Substitutions in a minibinder against a Weissella DUF669 protein

The target was a DUF669 domain-containing protein from Weissella.

Target sequence: MAYTHNKANGEGNRSIELAGSYNVRILETSEATYSQQGNPSMNLNYQVLDGSQAGRVISFDSFTDTQNSNWKIDRILNVINFPDGQSFQGEGLSGVVQALIGKTIRITTDWEQRTQGKNAGKWYPNVTDYAVYQQNNVSETFNDKPRPQENSAGQVTKANDDAFANYNNQKQQTTGTQPAQNQQQGFTTNQMYGSGQAASANAFPGGQPVDIPDDQLPF

Starting binder sequence: SRLATIERVKREAKTPEQMLKAILMLKGIISKLEYQGDEYDDEEQKAMDQATALRAKLKAEYAAAQ

Predicted complex (target, then binder):
């Protein structure tokens, strides 16, 4: 029996390298959580389905259920076309996450710079809009915005949000030296979601209770 | 702060419902730290270690209460 090469399968641990609009699948690594303030939250992870970035991921698209923020939850539910008034059972947003896993949508992405912590100055993919899956992928040629060059620690680059939308980042004083930083961010993102369960269980040598798999929990 | 949140959760998660909420909240802390990078400062490393340990403890306590 012959092996058939699947290029997208080889990309599943890597983050996108170009911002734009993508047809994606909502991954099983998506999770229900709570914010530090105790509000129901969820993090969605996506895999690109087609085009030059097929198989690559966009991770950690966060949603929180508060008066000021739950519009974002309803926006993605509208794209999937859940009925108005539908309830989702389970702890916090776990029922919403379960209903979203496996669904296909179109997302719009752009780069967002981290402003705090040890990773300040690094650029991450950020989801800015949701739409219905686009069968012919007509916008693929516009998925061409590379990760901006990492700035010095402490620099904030929010000042040109609208200007960057109108002016391709490739016009900045940056070079073709697109370095391992993309690979680092991809590795970190994929490591968080692709391998974390087993590693977390093995992080407790010497006497902690055996880490119980989440599949025994009612969410 | 994350460490203050973890200490509050440790103190407050007594009922099975509170334990489930705490387990999910600690998962959110862990997932965000893992997403942000593979290098942690001292506070981030302490938070990762404490959240991971407390989450495992609460999962065991929840299972025992069932």
């Amino acid at each position: 029996m012959a092996y058939t090469h699947n290029k997208a399968n080889g990309e599943g641990n890597r983050s996108i390298e170009l911002a734009g609009s993508y047809n994606v699948r909502i991954l099983e690594t998506s999770e229900a959580t709570y914010s530090q303030q105790g509000n129901p939250s969820m993090n969605l992870n996506y895999q690109v389905l087609d085009g030059s970035q097929a198989g690559r991921v966009i991770s950690f698209d966060s949603f929180t259920d508060t008066q000021n923020s739950n519009w974002k939850i309803d926006r993605i539910l509208n794209v999937i076309n859940f009925p108005d008034g539908q309830s989702f059972q389970g702890e916090g947003l776990s029922g919403v996450v379960q209903a979203l896993i496996g669904k296909t949508i179109r997302i719009t992405t752009d780069w967002e710079q981290r402003t705090q912590g040890k990773n300040a100055g690094k650029w991450y993919p950020n989801v800015t809009d949701y739409a219905v899956y686009q069968q012919n992928n007509v916008s693929e040629t516009f998925n061409d915005k590379p990760r901006p060059q990492e700035n010095s620690a402490g620099q904030v680059t929010k000042a040109n949000d609208d200007a960057f939308a109108n002016y391709n980042n490739q016009k900045q004083q940056t070079t073709g030296t697109q370095p391992a930083q993309n690979q680092q961010q991809g590795f970190t993102t994929n490591q968080m979601y692709g391998s974390g369960q087993a590693a977390s269980a093995n992080a407790f040598p010497g006497g902690q209770p055996v880490d119980i798999p989440d599949d025994q929990l009612p969410f | 702060s994350r460490l203050a949140t973890i200490e509050r959760v440790k103190r407050e998660a007594k009922t099975p419902e509170q334990m489930l909420k705490a387990i999910l909240m600690l998962k959110g802390i862990i997932s965000k730290l893992e997403y942000q990078g593979d290098e942690y400062d001292d506070e981030e490393q302490k938070a990762m270690d404490q959240a991971t340990a407390l989450r495992a403890k609460l999962k065991a306590e929840y299972a025992a209460a069932q």

All structures and binding effects described here came from computation rather than measurement.

The first candidate combined E34K and Y35H in the binder's second helix, where Glu34 lay against target Met192 and Tyr35 against target Ser59, Phe60 and Tyr124. The pair counted as a predicted gain in binding. In a shifted pose, Lys34 met target Tyr193, while His35 retained Phe60 and hydrogen-bonded to target Arg114 and the backbone from Phe187 to Asn190. A compact ring able to donate and accept hydrogen bonds may have suited this site, although neither substitution was tested alone. This design became the baseline.

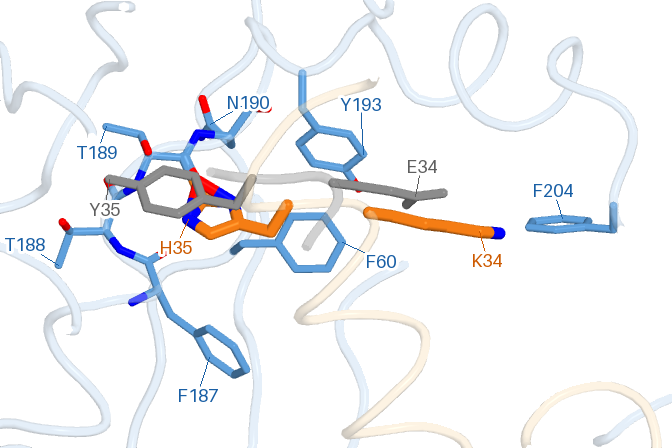
Y35H and E34K near target Phe60, Phe187 to Asn190 and Tyr193, with old side chains in gray, new ones in orange and target residues in blue. Each close-up shows one of several predicted models, with close polar atoms joined by dashes; a bond that most other predictions lack is treated as absent in the text.

M48W and D49L changed third-helix residues that had no steady contact with the target. The computed result was essentially no change in binding. Trp48 reached target Phe204 and Pro209, and Leu49 found no partner. The added nonpolar contact apparently offered little net benefit, and the baseline stood.

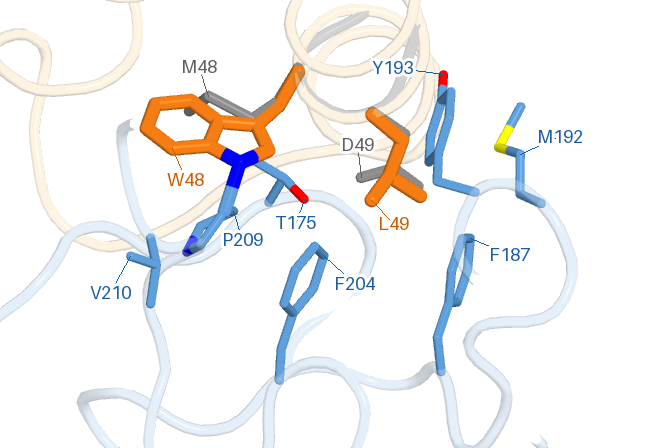
M48W and D49L near target Phe204 and Pro209, with the old binder laid onto the new pose.

K27R and S31N altered the second helix. Lys27 formed salt bridges with target Glu31 and Asp214, while Ser31 hydrogen-bonded to Glu31 and touched target Phe60. This form was predicted to grip the target far less tightly and was set aside. Arg27 kept the bridges and Asn31 the hydrogen bond, but the Phe60 contact disappeared and the pose moved. The larger side chains may have fitted poorly despite their similar chemistry.

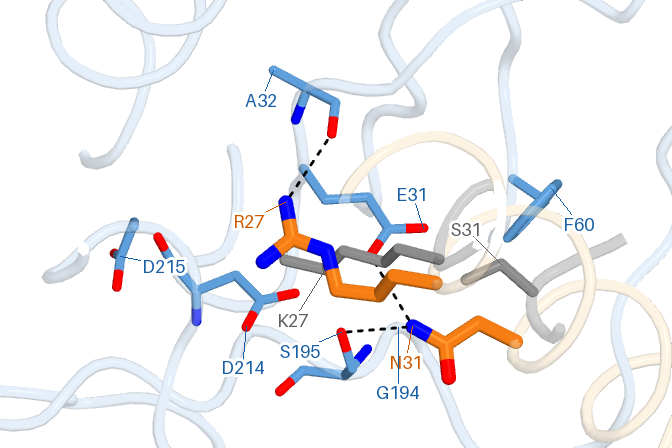
K27R and S31N with target Glu31, Ala32, Phe60 and Asp214.

D38Y and D41N lay in the loop after the binder's second helix. Asp38 paired with target Lys122 and touched Tyr193, whereas Asp41 only grazed target Lys118. Judged against the baseline, the modelled hold was much looser. Tyr38 had no steady partner, and Asn41 remained marginal. Removing negative charge beside the target's lysines was a plausible cause, and both aspartates were retained.

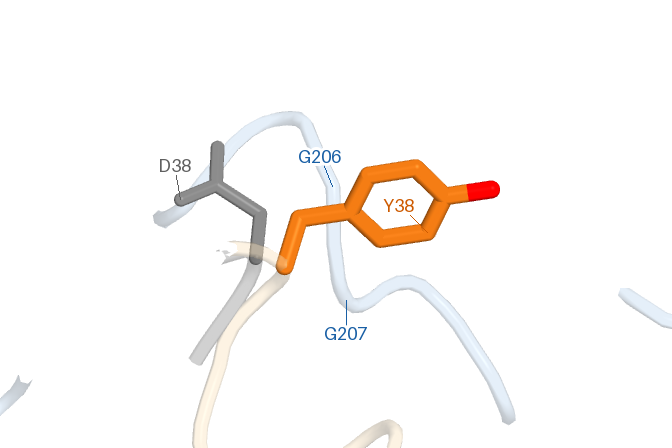
D38Y with target Gly206 and Gly207, the old binder laid onto the new pose.

The next candidate carried L24F and E39N. In the second helix, Leu24 nestled among target Thr33, Tyr34, Glu91 and Phe219, with a backbone hydrogen bond to Tyr34. In the loop, Glu39 touched target Lys118, bonded through its backbone to Asn119 and formed a salt bridge with Lys122. The substitutions left the binder far less adherent in the prediction and were discarded. No reliable pose emerged, so crowding by the phenylalanine ring could only be conjectured.

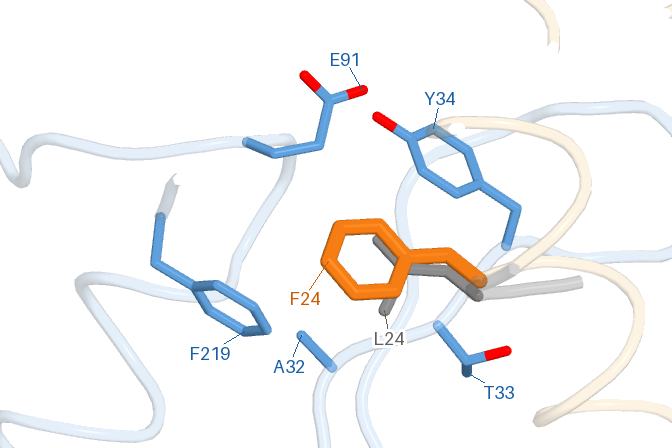
L24F with target Thr33, Tyr34, Glu91 and Phe219.

Y40F and D41N replaced binder loop residues that only brushed target Lys118. Once they were introduced, the predicted interaction weakened, and the baseline was kept. Both new residues were just as peripheral, so direct contacts explained little. Losing the charge of Asp41 may have mattered even at a distance.

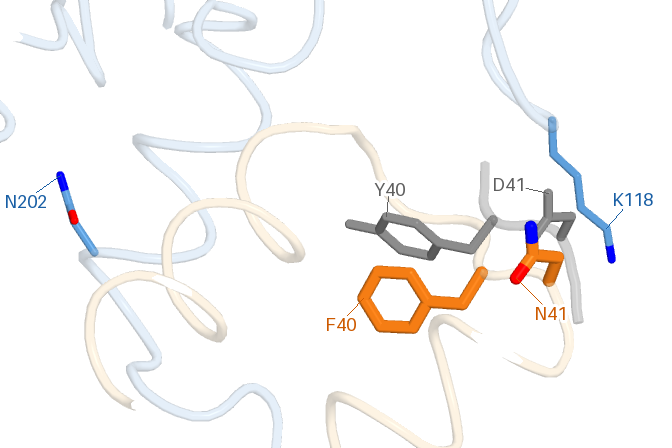
Y40F and D41N with target Lys118 and Asn202.

I23N and Q36E both fell in the second helix. Binder Ile23 lightly touched target Leu217, and binder Gln36 bonded through its backbone to target Arg114 and Asn119. The pair amounted to a large predicted loss and was dropped. Asn23 met target Phe219, and Glu36 lost the Asn119 bond. A polar amide may have been a poor match for the nonpolar end of the target chain, though Glu36 could also have been responsible.

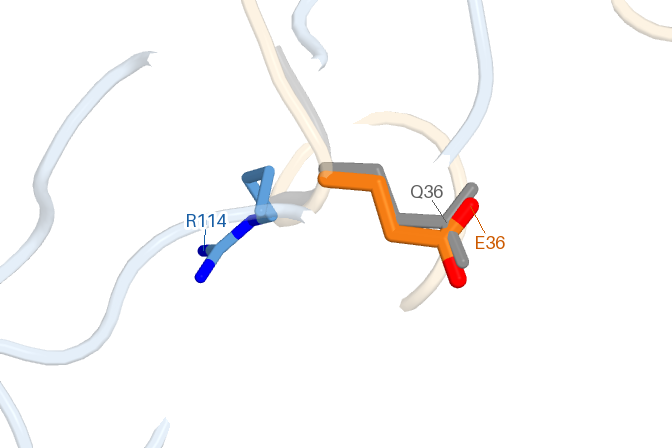
Q36E with target Arg114.

Q36M revisited that backbone-bonded binder position, together with D49S at a site without steady target contact. The computed outcome was about the same binding, leaving the baseline in place. Met36 preserved the bonds to target Arg114 and Asn119, and Ser49 stayed unengaged. Main-chain bonds evidently did not require a glutamine side chain.

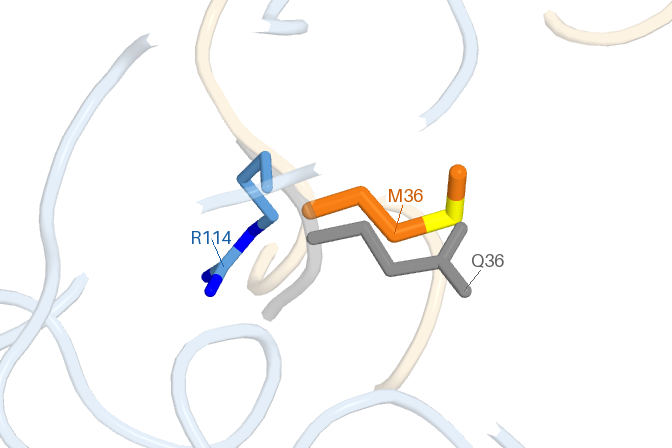
Q36M with target Arg114.

L24H and H35V changed the binder's leucine beside target Tyr34 and Phe219 and its histidine beside target Phe60 and Arg114. This form was expected to grip far less tightly and was not pursued. It yielded no dependable pose. Histidine lacks leucine's aliphatic surface, and valine cannot make side-chain hydrogen bonds, so either change could have been costly.

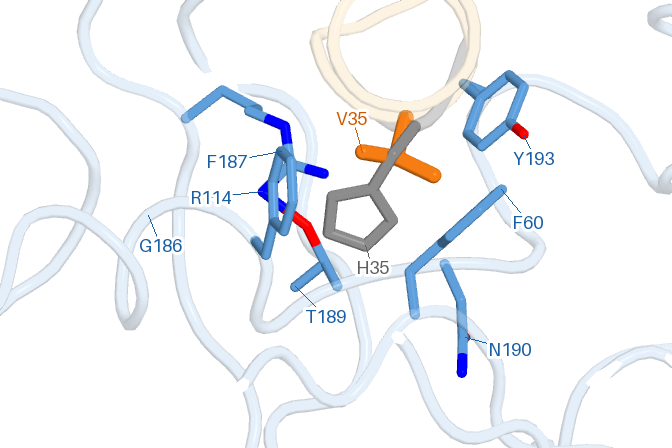
H35V near target Phe60, Arg114 and Phe187, with the variant laid onto the earlier design's pose.

K27R was next paired with D38Q, changing the binder's salt-bridge partners for target Glu31 and Asp214 and for target Lys122, respectively. Relative to the baseline, the predicted hold was looser, and neither was adopted. Arg27 again kept its bridges and bonded to the backbone of target Ala32, but Gln38 only skimmed target Asn119. As with D38Y, the lost pairing with Lys122 offered a likely explanation, though arginine at 27 remained suspect.

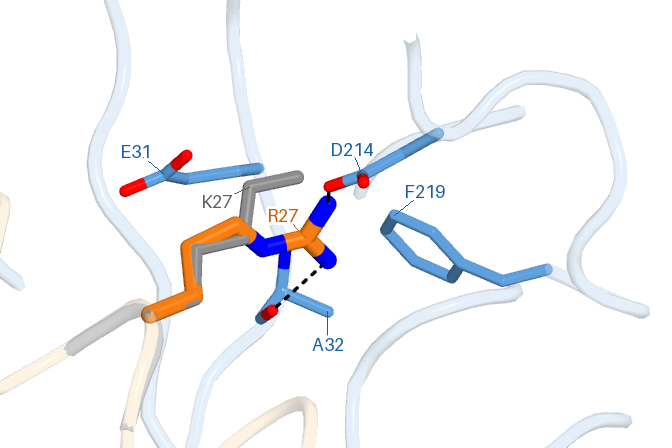
K27R with target Glu31, Ala32 and Asp214, the old binder laid onto the new pose.

Another candidate joined L20K and K32N in the second helix with A60V in the third. Leu20 rested on target Pro218 and Phe219, while Lys32 and Ala60 had faint contacts with target Gln183 and Ile212, respectively. Together the substitutions made the modelled binder more adherent. Lys20 retained Phe219 and formed a salt bridge with target Glu91, Asn32 grazed target Phe60, and Val60 settled against Ile212. Lysine plausibly suited this mixed surface, offering a hydrocarbon stem to the ring and a charge to the carboxylate, but its contribution was not isolated. All three entered the baseline.

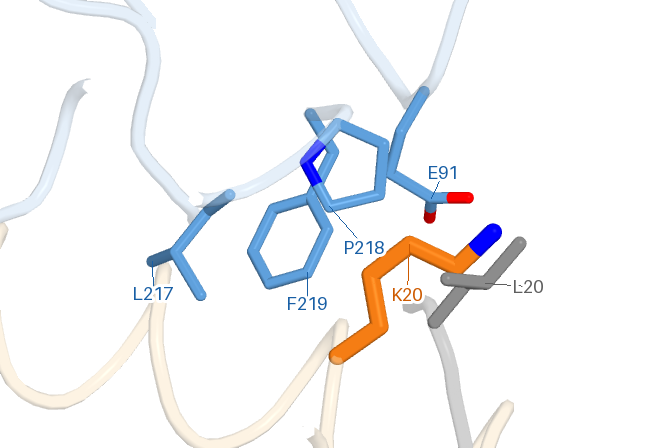
L20K with target Glu91, Pro218 and Phe219.

R8K, K34R and Q36K followed. In the first helix, Arg8 hydrogen-bonded to the backbone of target Gln36. Binder Lys34 by now only skirted target Gln191, Met192 and Gly194, and binder Gln36 held its backbone bonds to target Arg114 and Asn119. With these substitutions the computed interaction weakened sharply, and the baseline stood. Lys8 lost its contact, Arg34 stayed peripheral and Lys36 kept the backbone bonds. Lysine may have lacked the reach of Arg8, or added unwelcome positive charge near Arg114.

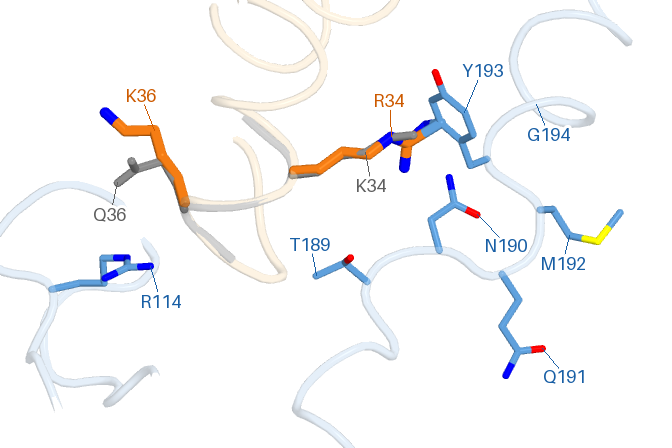
K34R and Q36K with target Arg114 and Thr189 to Gly194.

A53Q, V60I and Y62F lay along the third helix. Ala53 had no steady partner, Val60 touched target Ile212, and Tyr62 lay on target Pro218 and Phe219. The set was effectively neutral for predicted binding and was not retained. Gln53 remained free, Ile60 made only glancing contacts, and Phe62 kept tyrosine's partners, suggesting that the ring mattered more than its hydroxyl.

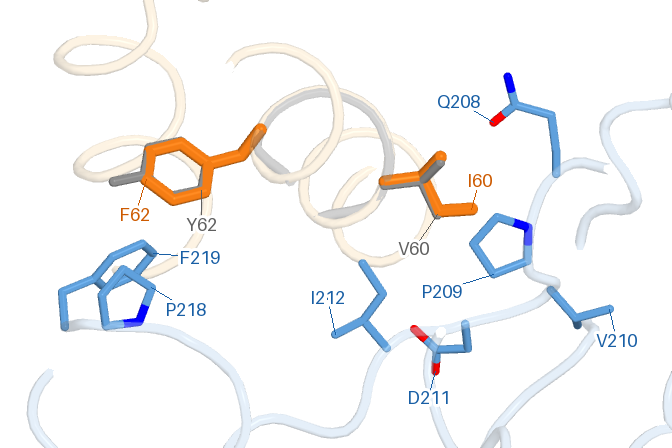
V60I and Y62F with target Ile212, Pro218 and Phe219, the old binder laid onto the new pose.

L24S changed the binder's leucine among target Thr33, Tyr34, Glu91 and Phe219. It came with R55K and A56D in the third helix, where Arg55 paired with target Asp214 and Ala56 grazed target Asp211. The modelled result was a steep decline in binding, and the candidate was dropped. Ser24 touched only Tyr34, while Lys55 and Asp56 had no steady partners. Lost packing, a lost salt bridge and an acid placed near an acidic stretch could each have contributed.

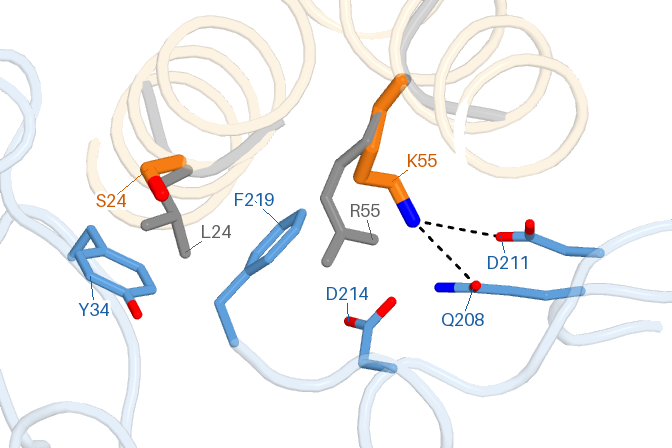
L24S and R55K with target Tyr34, Asp214 and Phe219, the old binder laid onto the new pose.

Q36Y and E39Y replaced binder Gln36, backbone-bonded to target Arg114 and Asn119, and binder Glu39, which engaged target Lys118, Asn119 and Lys122. This form was predicted to grip about as tightly, so the baseline was unchanged. Tyr36 lay against target Phe60, Arg114 and Tyr124, but Tyr39 disengaged and binder His35 lost its bonds to Arg114. New aromatic packing may have offset the polar losses.

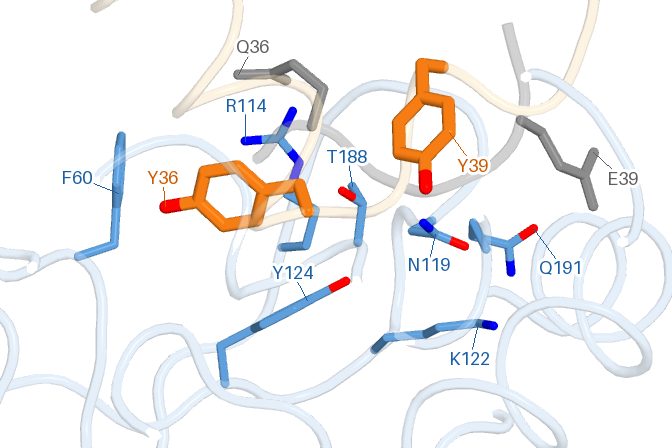
Q36Y and E39Y with target Phe60, Arg114, Lys122 and Tyr124.

S31A and E39Q changed the binder's serine, bonded to target Glu31 beside Phe60, and its glutamate, paired with target Lys122. Compared with the baseline, the computed hold was looser, and both original residues stayed. Ala31 kept Phe60 but lost the hydrogen bond, while Gln39 kept target Lys118 and Asn119 but lost the salt bridge. This time there was apparently no new packing to compensate.

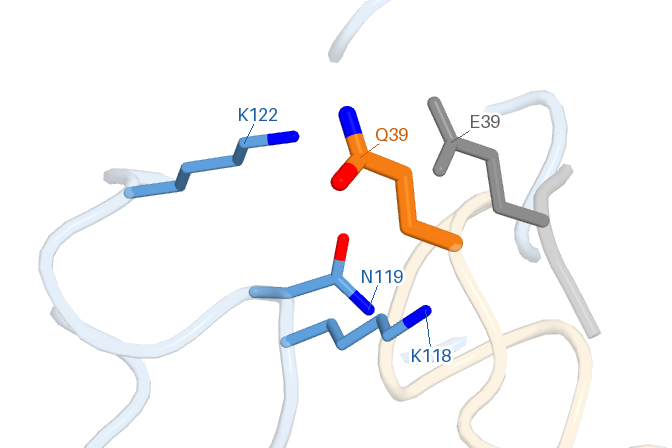
E39Q with target Lys118, Asn119 and Lys122.

Q36N and A56I altered the binder's backbone-bonded glutamine beside target Arg114 and Asn119 and its alanine at the edge of target Asp211. They left the binder no more or less adherent in the prediction and were not carried forward. Asn36 preserved the backbone bonds, and Ile56 met target Pro209 and Asp211. Extra bulk on the third helix again seemed to bring little.

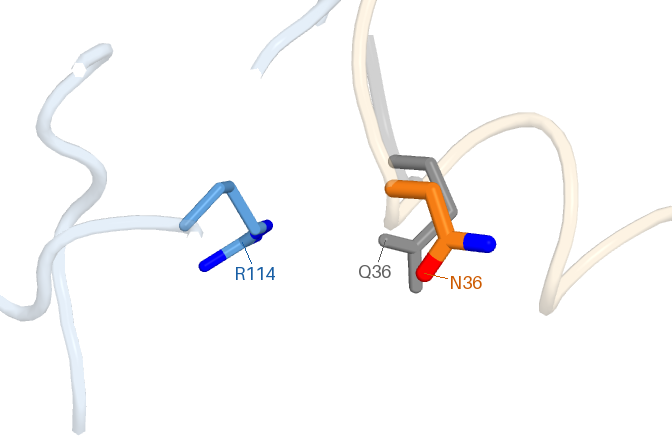
Q36N with target Arg114.

N32W and V60A changed binder Asn32, which scarcely reached target Phe60, and binder Val60, which rested on target Ile212. Once they were made, the predicted interaction strengthened. Trp32 packed against Phe60, while Ala60 largely withdrew from Ile212. Aromatic contact from the broad indole ring was the likelier cause, though it was not tested separately. Both substitutions entered the baseline.

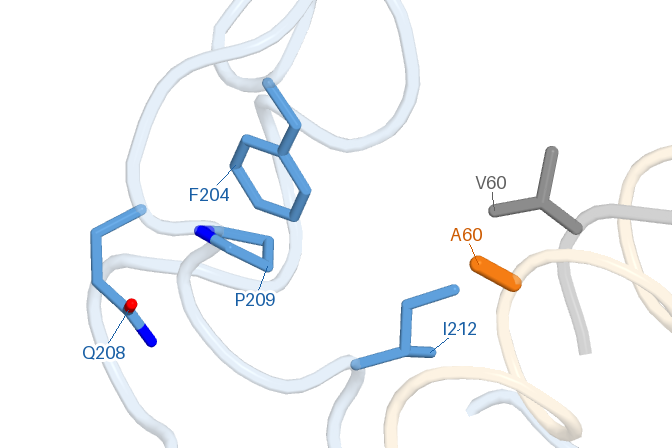
V60A with target Phe204, Pro209 and Ile212.

This was the best design overall. It differed from the start by L20K, K32W, E34K and Y35H, had a confidently modelled interface and was predicted to bind far better.

Final binder sequence: SRLATIERVKREAKTPEQMKKAILMLKGIISWLKHQGDEYDDEEQKAMDQATALRAKLKAEYAAAQ

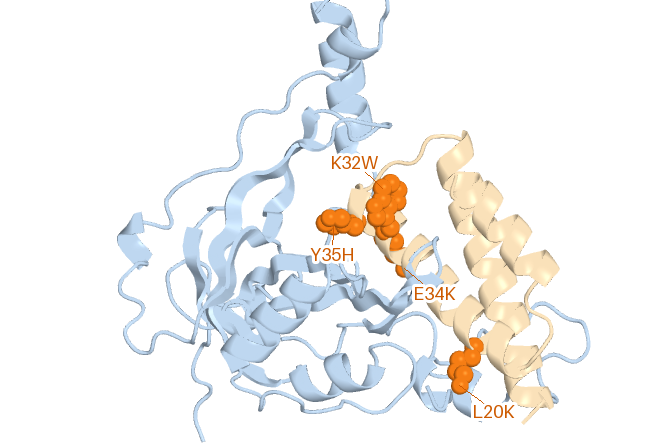
The final complex, with the target in pale blue, the binder in pale orange and side chains that differ from the start as orange spheres.

The predictions favored an interface carried mainly by the binder's second helix, although every substitution was judged in combination with others. They favored leucine at 24 against target Tyr34 and Phe219, lysine at 20 between target Phe219 and Glu91, lysine at 27 near target Glu31 and Asp214, and serine at 31, small and able to bond to Glu31. Target Phe60 was best served by tryptophan at 32 and histidine at 35, the latter also bonding to target Arg114. Binder position 36 worked chiefly through its backbone and accepted several uncharged residues.

Around that helix, the predictions favored Arg8 for the backbone of target Gln36, an acidic binder loop at 38, 39 and 41 facing target Lys118 and Lys122, Arg55 and Lys59 opposite the target's acidic Asp211 and Asp214 region, and an aromatic ring at 62 on target Pro218 and Phe219. They disfavored candidates that replaced Leu24 or Ser31, put arginine at 27, placed a charge at 36 or removed the loop's negative charge without compensating contacts. Larger nonpolar residues at binder positions 48, 56 and 60 offered no clear predicted advantage.